The surface that this minibinder covers on a Campylobacter lipoprotein is built from β-strands and nearby loops. It is chemically mixed, with lysines, asparagines and threonines lying among the side chains of an isoleucine, a methionine, a proline, a histidine and a tyrosine.

The target sequence is: MKFYILVFSIFLMSSCSLKDQSIVDMNLKSQTLMFTQKYKITQNKMNAIVSMSYLNPVLDYTSQDDIFALSLTPNTFKIEKLEVFINNKKAKIEQLDKSYLKYLIQNHYTHYFRVYLSEMKEKTKFIAKICLNDLPCFELNFQKYPKSLYYRSEDIDTQYN

The starting binder, of 72 residues, is: GIDPDALDVILEFVDDGDPGFNDRVAELVRALKEPGLTTVPDEYADARRDIIQYLRNNGYDKDADALEAMPQ

The two are predicted to dock like this:
Amino acid sequence: MKFYILVFSIFLMSSCSLKDQSIVDMNLKSQTLMFTQKYKITQNKMNAIVSMSYLNPVLDYTSQDDIFALSLTPNTFKIEKLEVFINNKKAKIEQLDKSYLKYLIQNHYTHYFRVYLSEMKEKTKFIAKICLNDLPCFELNFQKYPKSLYYRSEDIDTQYN
Amino acid sequence: GIDPDALDVILEFVDDGDPGFNDRVAELVRALKEPGLTTVPDEYADARRDIIQYLRNNGYDKDADALEAMPQ
């Protein structure tokens, strides 16, 4: 009798695990929005939005790089030149790997890039300068939060200094 | 029908107060996201035209064709 109850409970936990993963994914996307900045481009009858998200606080691993996602919407917006500088250092830009999409609210009319450089351990904020095509460069500002401190600061006492 | 992701792109500019988009456009876009909408009433004819023009200007001809083909 007890063995069958245990086996039945394990089977039910598998179903809850699938639903719990969906809830976890929505929480990750919401957390990423806390570290997201947007800039709207309204030139030459083309409307576009650049969105940039600092990913390190939401990653499930520790990275040696500061990693950002840059989103350009719509993906029909022609990119002739794209450069990004983080605190005046030129960042590397690559197509965003699919493993990062779980952190983002996705739109298939959006082009995603990974923007990254060696971690700036001494900095408390980032100033991203984005230079796209012939547009004047524009800036987005981010606060850096240590990943371990962010999750551990669920202790109310540390939040209320 | 029209891809909901394309409609979400349009709503980003409506919500930001982009001069090319008004309340009538926002109403039609939100209605188009409903799975049961099969017609576009005459009172939204100008909004329909503006949405179609946006879609074509940005290279979304498939979605523009879908909206243009919807009956009144």
């Amino acid at each position: 009798m007890k063995f069958y109850i245990l086996v039945f409970s394990i089977f039910l936990m598998s179903s809850c695990s699938l639903k719990d993963q969906s809830i976890v994914d929505m929480n990750l996307k919401s957390q990423t929005l806390m570290f997201t900045q947007k800039y709207k481009i309204t030139q030459n009858k083309m409307n576009a939005i650049v969105s940039m998200s600092y990913l390190n606080p939401v990653l499930d691993y520790t990275s040696q790089d500061d990693i950002f996602a840059l989103s350009l919407t719509p993906n029909t917006f022609k990119i002739e030149k794209l450069e990004v500088f983080i605190n005046n250092k030129k960042a590397k830009i690559e197509q965003l790997d699919k493993s990062y999409l779980k952190y983002l609210i996705q739109n298939h009319y959006t082009h995603y890039f990974r923007v990254y450089l060696s971690e700036m351990k001494e900095k408390t904020k980032f100033i991203a300068k984005i230079c796209l095509n012939d547009l004047p460069c524009f800036e987005l500002n981010f606060q850096k939060y240590p990943k371990s401190l962010y999750y551990r600061s669920e202790d109310i006492d540390t939040q209320y200094n | 029908g029209i891809d909901p992701d394309a409609l979400d792109v349009i709503l980003e500019f409506v919500d930001d107060g982009d001069p090319g988009f008004n309340d009538r456009v926002a109403e039609l876009v939100r209605a188009l996201k409903e799975p049961g909408l099969t017609t576009v009433p005459d009172e939204y004819a100008d909004a329909r035209r503006d949405i179609i023009q946006y879609l074509r200007n940005n290279g979304y001809d498939k979605d523009a064709d879908a909206l243009e083909a919807m009956p009144q």

All structures and changes in binding described here are computed estimates, untested by experiment. Each variant is made from the best design so far, the incumbent, and compared with it.

The first variant carries Asp3→His, in a loop near the binder's N-terminus. The starting design has no reliable pose on the target, so no contacts can be assigned to Asp3. With this substitution, the modeled complex seems just as tightly bound. The pose remains uncertain, and the starting design is retained.

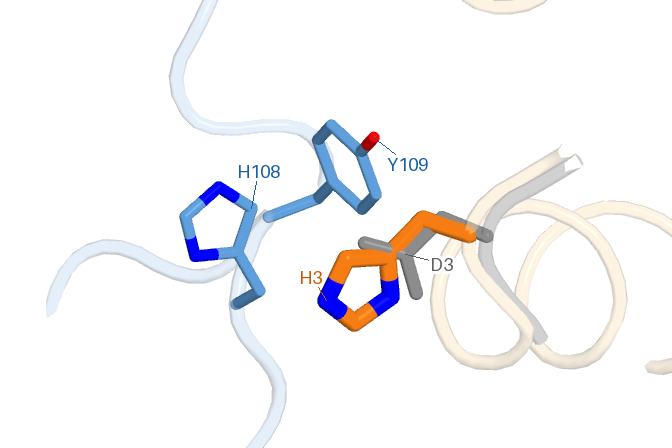
Asp3→His, with the old binder laid onto the new pose, the old side chain in gray, the new one in orange, and target residues His108 and Tyr109 in blue. Each close-up shows one of several predicted models, with close polar atoms joined by dashes; the description keeps to bonds found in a majority of the models.

Tyr54→Phe + Tyr60→Leu replaces tyrosines in helix 3 and the following loop, neither with assignable contacts. After these substitutions, the binder is predicted to bind far tighter, and the variant becomes the incumbent. In a now definite pose, Phe54 rests on the target's Asn47 and Leu60 on its Tyr109. Smaller side chains without hydroxyl groups may be easier to bury here, although neither substitution can be credited alone.

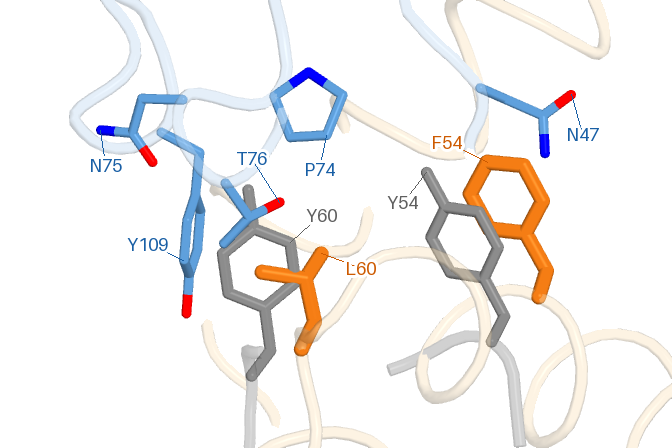
Tyr54→Phe + Tyr60→Leu, with target residues Asn47, Pro74, Thr76 and Tyr109.

Ala6→Leu enlarges a helix 1 residue that touches the target's Tyr109. The substitution probably leaves the binder holding more tightly, according to the prediction, and is carried forward. Leu6 keeps the same partner, while binder residues Phe13 and Leu60 gain contact with the target's Pro74 and Val9 loses it. The benefit may come from this resettling more than from leucine itself.

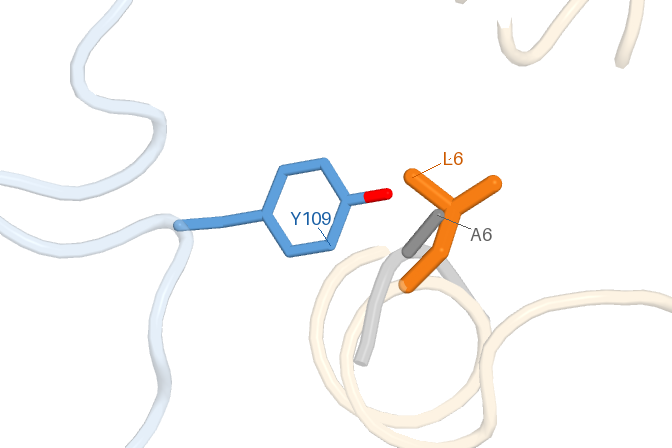
Ala6→Leu, with the target's Tyr109.

Phe13→Ser removes a helix 1 ring that lies against target residues Lys40, Asn47, Ala48, Ile49 and Pro74. Once serine is introduced, the computed interaction weakens greatly. Ser13 only grazes Lys40 and Ile49, and the binder's Asp18 loses its salt bridge to Lys40. Serine is presumably too small and polar to cover this patch.

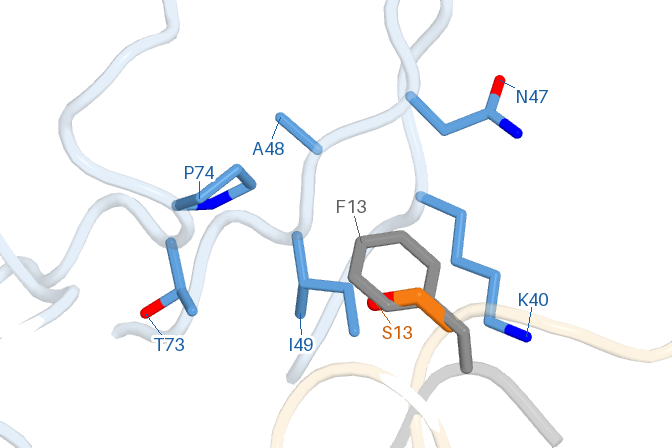
Phe13→Ser, with target residues Lys40, Asn47, Ala48, Ile49 and Pro74.

Phe13→His + Asn57→Gln alters the same ring and a helix 3 residue that brushes the target's Lys45 and Met46. As a result, predicted affinity is lost. His13 retains only Asn47 and Ile49 as partners, the binder's Phe54 leaves Asn47, and Gln57 stays peripheral. The smaller, more polar imidazole is the likelier cause, though the pair does not isolate it.

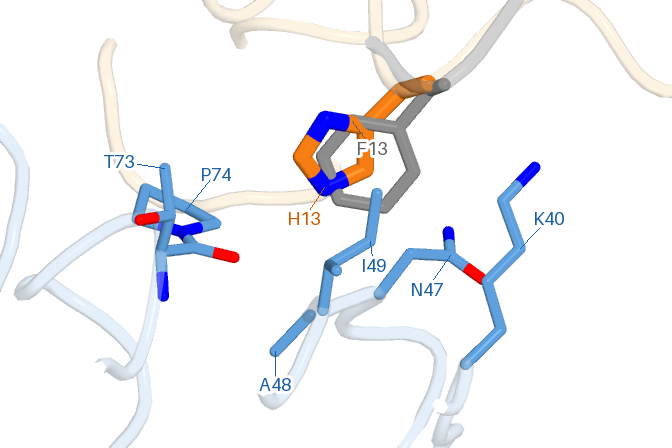
Phe13→His, with target residues Lys40, Asn47, Ala48, Ile49 and Pro74.

Val9→Glu + Asn58→Gln involves helices 1 and 3. Val9 contacts the target's Thr73 and Tyr109, while Asn58 fits against its Met46, Asn47 and Pro74, with hydrogen bonds to Asn47 and Thr76. The double substitution severely compromises computed affinity. Glu9 turns to hydrogen-bond with the target's Asn107, Gln58 keeps the hydrogen bonds but packs only against Met46, and the binder's Phe13 slips off Ala48 and Ile49. A charge at a nonpolar contact, a longer amide, or both may displace the binder.

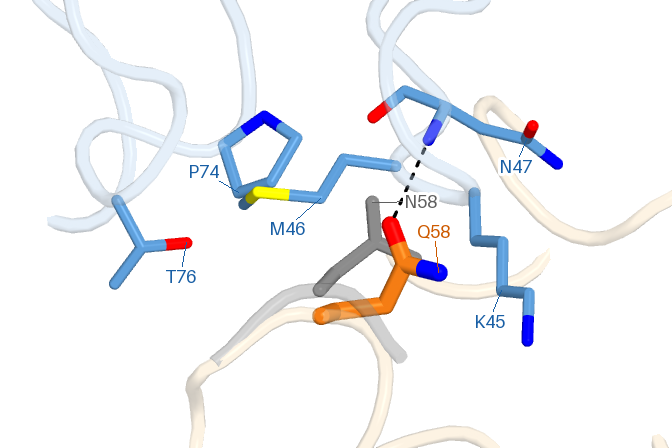
Asn58→Gln, with target residues Met46, Asn47, Pro74 and Thr76.

Asp16→Leu + Gly20→Asp changes a helix 1 residue that skims the target's Lys40 and Ile49, and a loop residue with no stable partner. With this pair, the modeled complex seems more tightly bound, and both substitutions pass into the incumbent. Leu16 settles on Ile49, while Asp20 makes no lasting contact. Pairing two aliphatic side chains is a plausible benefit, but an indirect contribution from Asp20 cannot be excluded.

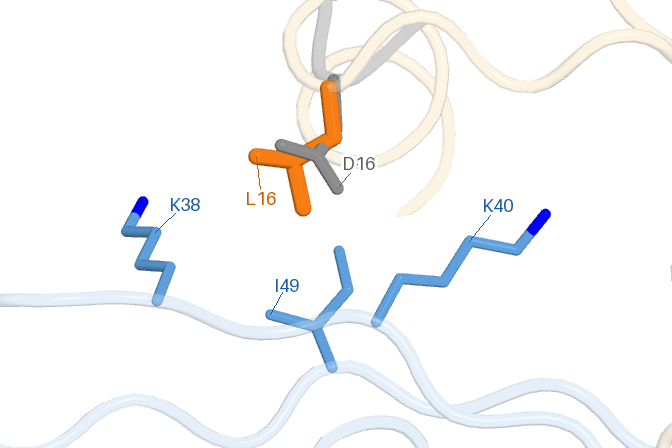
Asp16→Leu, with target residues Lys38, Lys40 and Ile49.

Val9→Trp + Phe13→Leu adds a ring beside the target's Thr73 and Tyr109 and removes the one spanning its Lys40, Ile49 and Pro74. After the exchange, the binder is expected to bind far more loosely. Trp9 reaches target residues Asn47, Ile49 and Pro74 and hydrogen-bonds to the Thr73 backbone, while Leu13 holds only Lys40 and Ile49. The indole appears to occupy part of the phenylalanine's site without reproducing its fit.

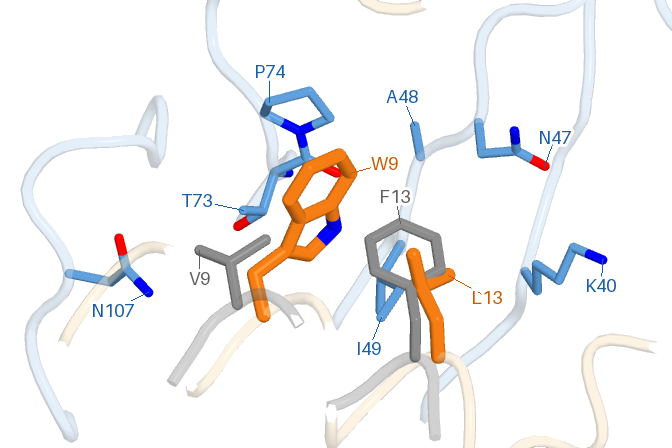
Val9→Trp + Phe13→Leu, with target residues Lys40, Asn47, Ile49, Thr73 and Pro74.

Leu6→Ala + Ala66→Asp restores alanine against the target's Tyr109 and changes a helix 4 residue outside the interface. The pair probably leaves the modeled binder holding about as tightly, and the incumbent stands. Ala6 still meets Tyr109, and Asp66 finds no partner. Given the earlier gain from leucine, either its advantage depends on context or Asp66 compensates; the contacts do not say which.

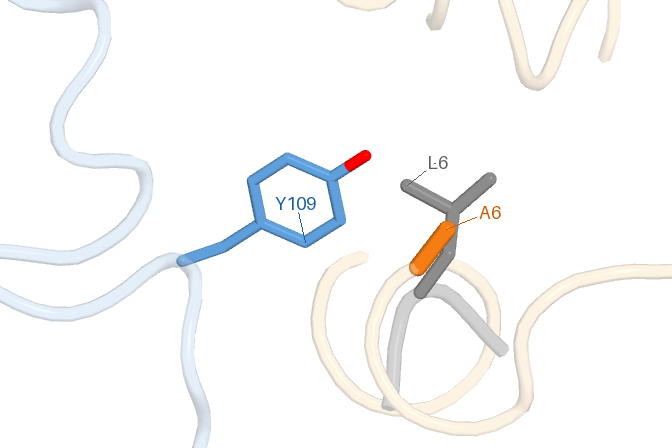
Leu6→Ala, with the target's Tyr109.

Asn57→Gln, now alone, lengthens a side chain that leans on the target's Lys45 in this incumbent. Once it is introduced, the predicted interaction persists essentially unaltered. Gln57 makes only glancing contact with Lys45 and Met46. Such tolerance suggests that His13 caused the loss when the two were combined.

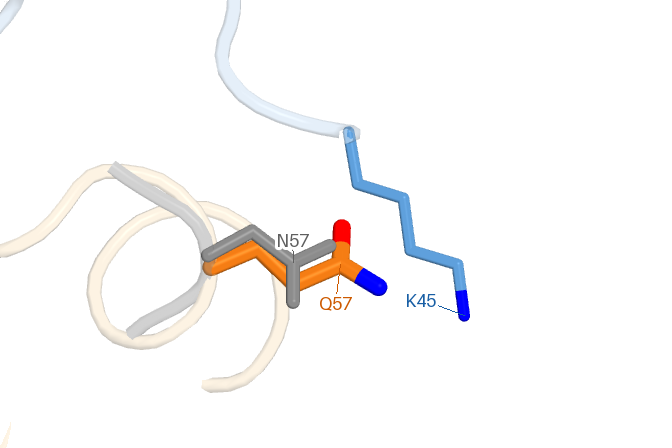
Asn57→Gln, with the target's Lys45.

Leu6→Val shortens a side chain lying against the target's Tyr109. As a result, computed affinity is neither appreciably gained nor lost. Val6 preserves the contact, while the binder's Val9 shifts from Tyr109 to Pro74. A modest aliphatic group apparently suffices at position 6.

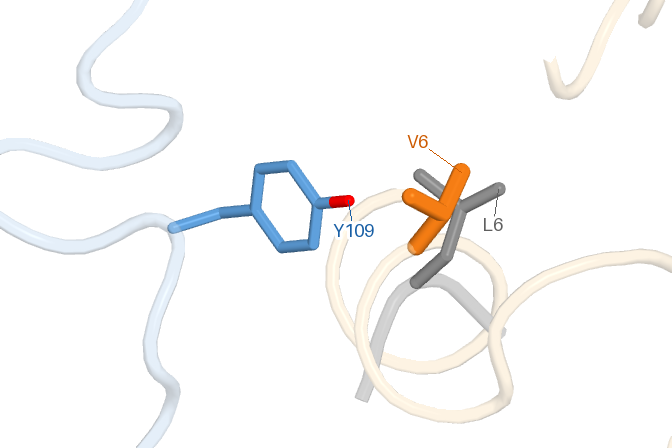
Leu6→Val, with the target's Tyr109.

Phe13→Tyr + Phe54→Thr alters both phenyl rings that meet the target's Asn47. The combination sharply compromises predicted affinity. Tyr13 keeps only Asn47 from the broad patch beneath it, Thr54 scarcely reaches that residue, and the salt bridge from the binder's Asp18 to Lys40 disappears. The added hydroxyl may fit poorly, and threonine may leave a gap, but their shares cannot be separated.

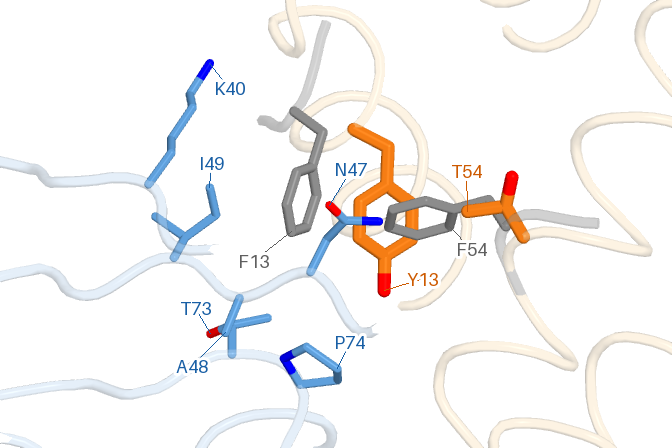
Phe13→Tyr + Phe54→Thr, with target residues Lys40, Asn47, Ala48, Ile49 and Pro74.

Val9→Met + Leu16→Ser changes the valine on the target's Thr73 and Tyr109 and the leucine on its Ile49. With both in place, the modeled complex seems about as tightly bound. Met9 keeps the valine's partners and adds Pro74, whereas Ser16 hardly touches the target. Flexible, nonpolar methionine may offset a loss at position 16, or both effects may be small.

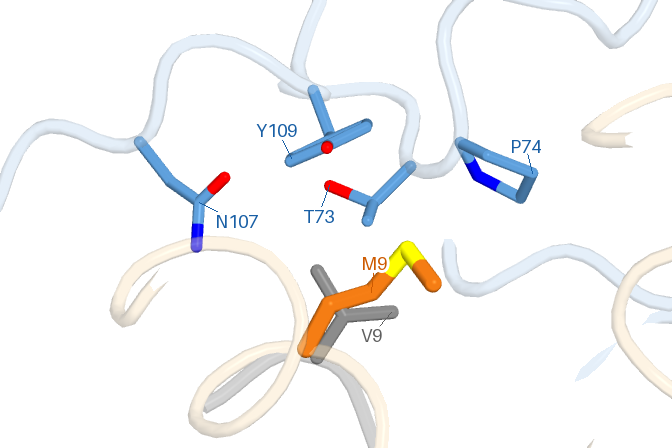
Val9→Met, with target residues Thr73, Pro74, Asn107 and Tyr109.

Glu12→Asn neutralizes a helix 1 residue that forms a salt bridge with the target's Lys38 and lies against Ile49. After this substitution, the binder is predicted to bind much as before. Asn12 hydrogen-bonds to Lys38 and stays on Ile49, suggesting that the charge is dispensable.

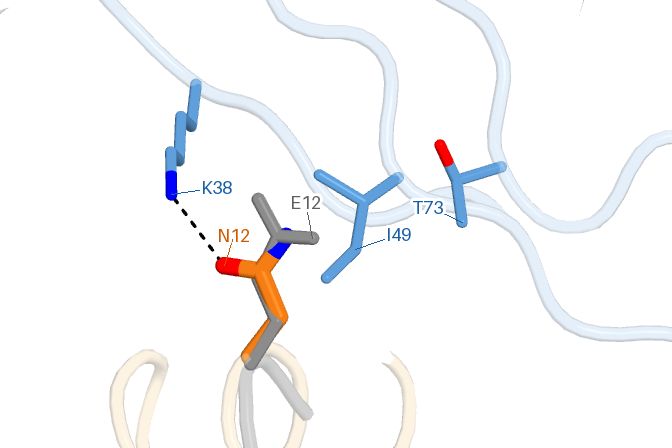
Glu12→Asn, with target residues Lys38, Ile49 and Thr73.

Leu16→Trp + Leu60→Glu replaces one leucine on the target's Ile49 and another nestled among its Pro74, Thr76 and Tyr109. The pair probably leaves the binder holding far less tightly in the model. Trp16 spreads across target residues Lys38, Tyr39, Lys40 and Ile49, but Glu60 retains only a slight touch on Tyr109. The cost of burying a carboxylate is a likely explanation, although the bulky indole may contribute.

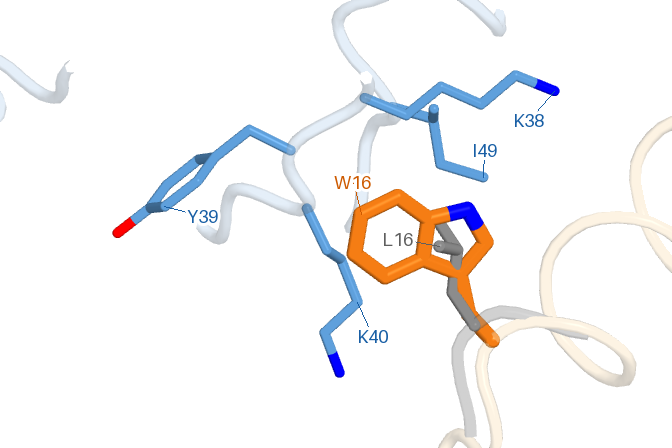
Leu16→Trp, with target residues Lys38, Tyr39, Lys40 and Ile49.

Asp18→Ile + Asn58→Ser changes the loop residue paired with the target's Lys40 and the amide bonded to its Asn47 backbone. Once these are introduced, the computed interaction persists at about the same strength. Ile18 lies against Lys40 and Asn47, while Ser58 keeps only its backbone hydrogen bond to Thr76. New packing, with a backbone hydrogen bond from the binder's Leu16 to Lys40, may balance what is surrendered.

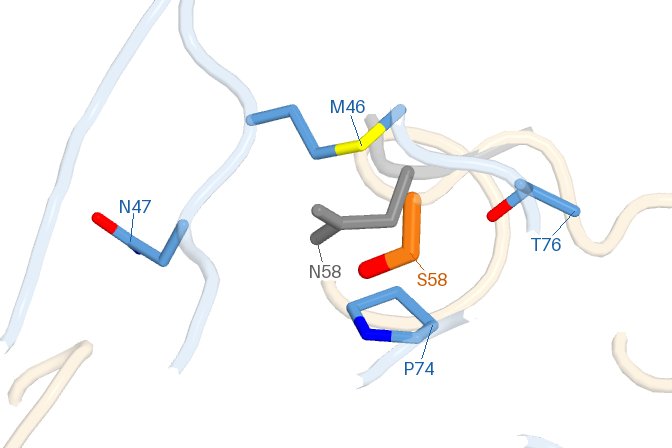
Asn58→Ser, with target residues Met46, Asn47, Pro74 and Thr76.

Asp5→Asn + Leu6→Trp alters helix 1 neighbors that both touch the target's Tyr109, with Asp5 also hydrogen-bonded to Asn107 and His108. As a result, much predicted affinity is lost. Asn5 lacks those bonds, Trp6 extends to the target's Pro74 and Thr76, and the binder's Glu12 parts from Lys38 and Ile49. Weaker anchoring to the target loop, crowding by tryptophan, or both may shift the helix.

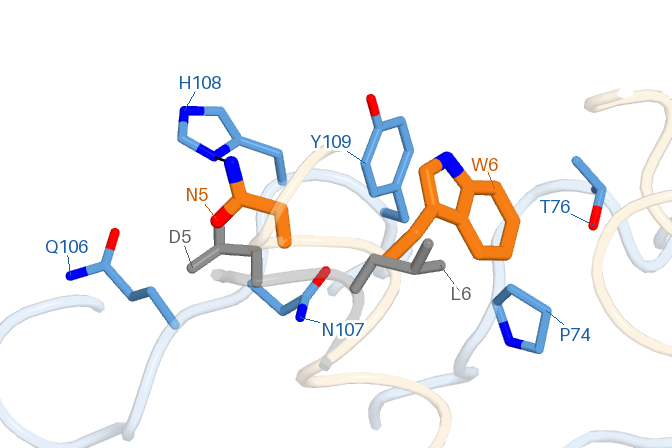
Asp5→Asn + Leu6→Trp, with target residues Pro74, Thr76, Asn107, His108 and Tyr109.

Asp3→Phe + Asn58→His replaces an aspartate that now hydrogen-bonds to the target's His108 and touches Tyr109, along with the amide beside its Met46, Asn47 and Pro74. These substitutions greatly compromise modeled affinity. Phe3 merely grazes Tyr109. His58 preserves the asparagine's contacts, but the binder's Phe54 leaves Asn47 and its Leu60 leaves Pro74. Those two losses were tolerated in the Ser58 variant, so the missing His108 bond or the bulk of His58 may matter more.

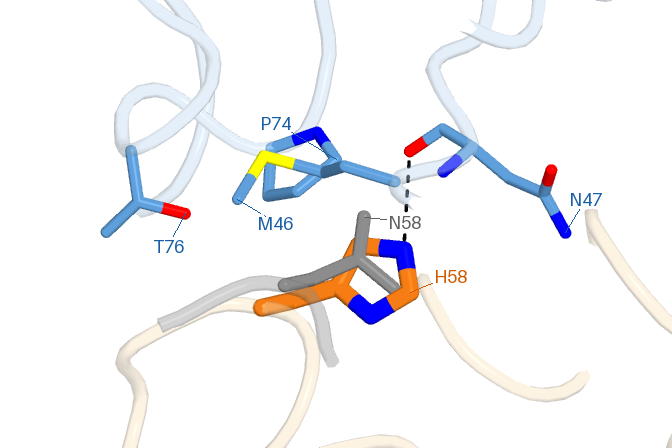
Asn58→His, with target residues Met46, Asn47, Pro74 and Thr76.

Glu12→Leu + Pro19→Asp removes the salt bridge to the target's Lys38 and a loop proline that brushes its Lys40. After both substitutions, the binder is expected to bind about as before. Leu12 rests on target residues Lys38, Ile49 and Thr73, while Asp19 has no consistent partner. Nonpolar contact, perhaps along the lysine's hydrocarbon chain, seems able to replace the ion pair.

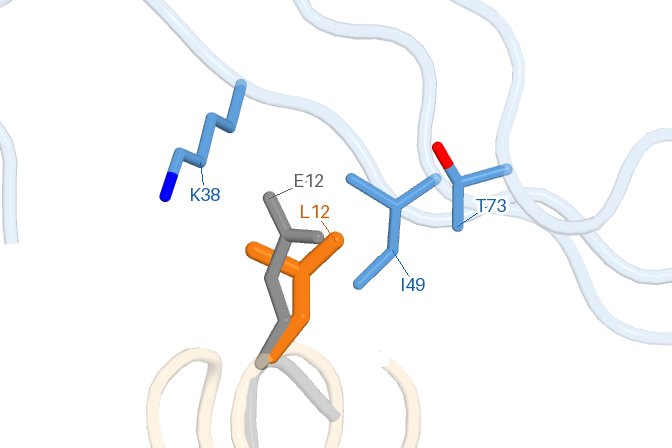
Glu12→Leu, with target residues Lys38, Ile49 and Thr73.

The best design overall is the incumbent carrying Ala6→Leu + Asp16→Leu + Gly20→Asp + Tyr54→Phe + Tyr60→Leu. Its interface is modeled with confidence, and it is predicted to bind far better than the starting design.

Its sequence is: GIDPDLLDVILEFVDLGDPDFNDRVAELVRALKEPGLTTVPDEYADARRDIIQFLRNNGLDKDADALEAMPQ

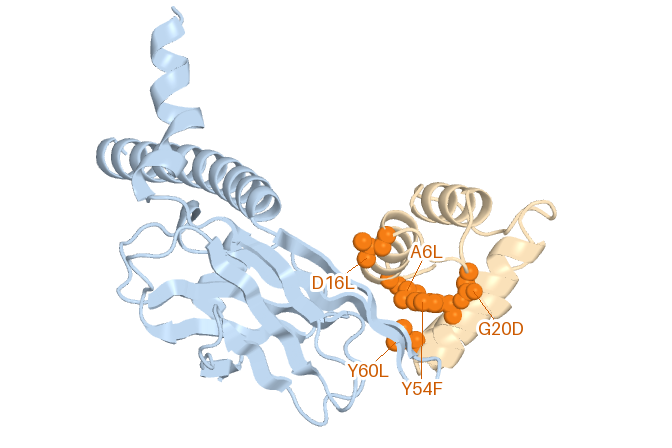
The whole final complex, with the target in pale blue, the binder in pale orange, and side chains that differ from the start as orange spheres.

Against this target, the predictions favor a closely fitted nonpolar center. Phenylalanine at binder position 13 covers the target's Lys40, Asn47, Ala48, Ile49 and Pro74, and every variant replacing it fares worse, although only serine is tested alone. Phenylalanine at 54 and leucine at 60 are favored as a pair, the first meeting the target's Asn47 and the second its Pro74, Thr76 and Tyr109. Moderate nonpolar side chains suit the neighboring binder positions: leucine or valine at 6, valine or methionine at 9, and leucine at 16.

Around that center, the predictions favor keeping the binder's Asp3 and Asp5 against the target loop from Asn107 to Tyr109, which also receives a hydrogen bond from the untested Asp63. A compact polar residue, asparagine or possibly serine, suits position 58. Binder positions 12, 18 and 57 are more permissive, and neither salt bridge appears essential. The features to avoid, on evidence from paired substitutions, are carboxylates at 9 or 60, tryptophan at 6, 9 or 16, and larger side chains at 58. Each tryptophan reaches more of the target, yet each belongs to a variant predicted to bind far more weakly, so fit appears to count for more than reach.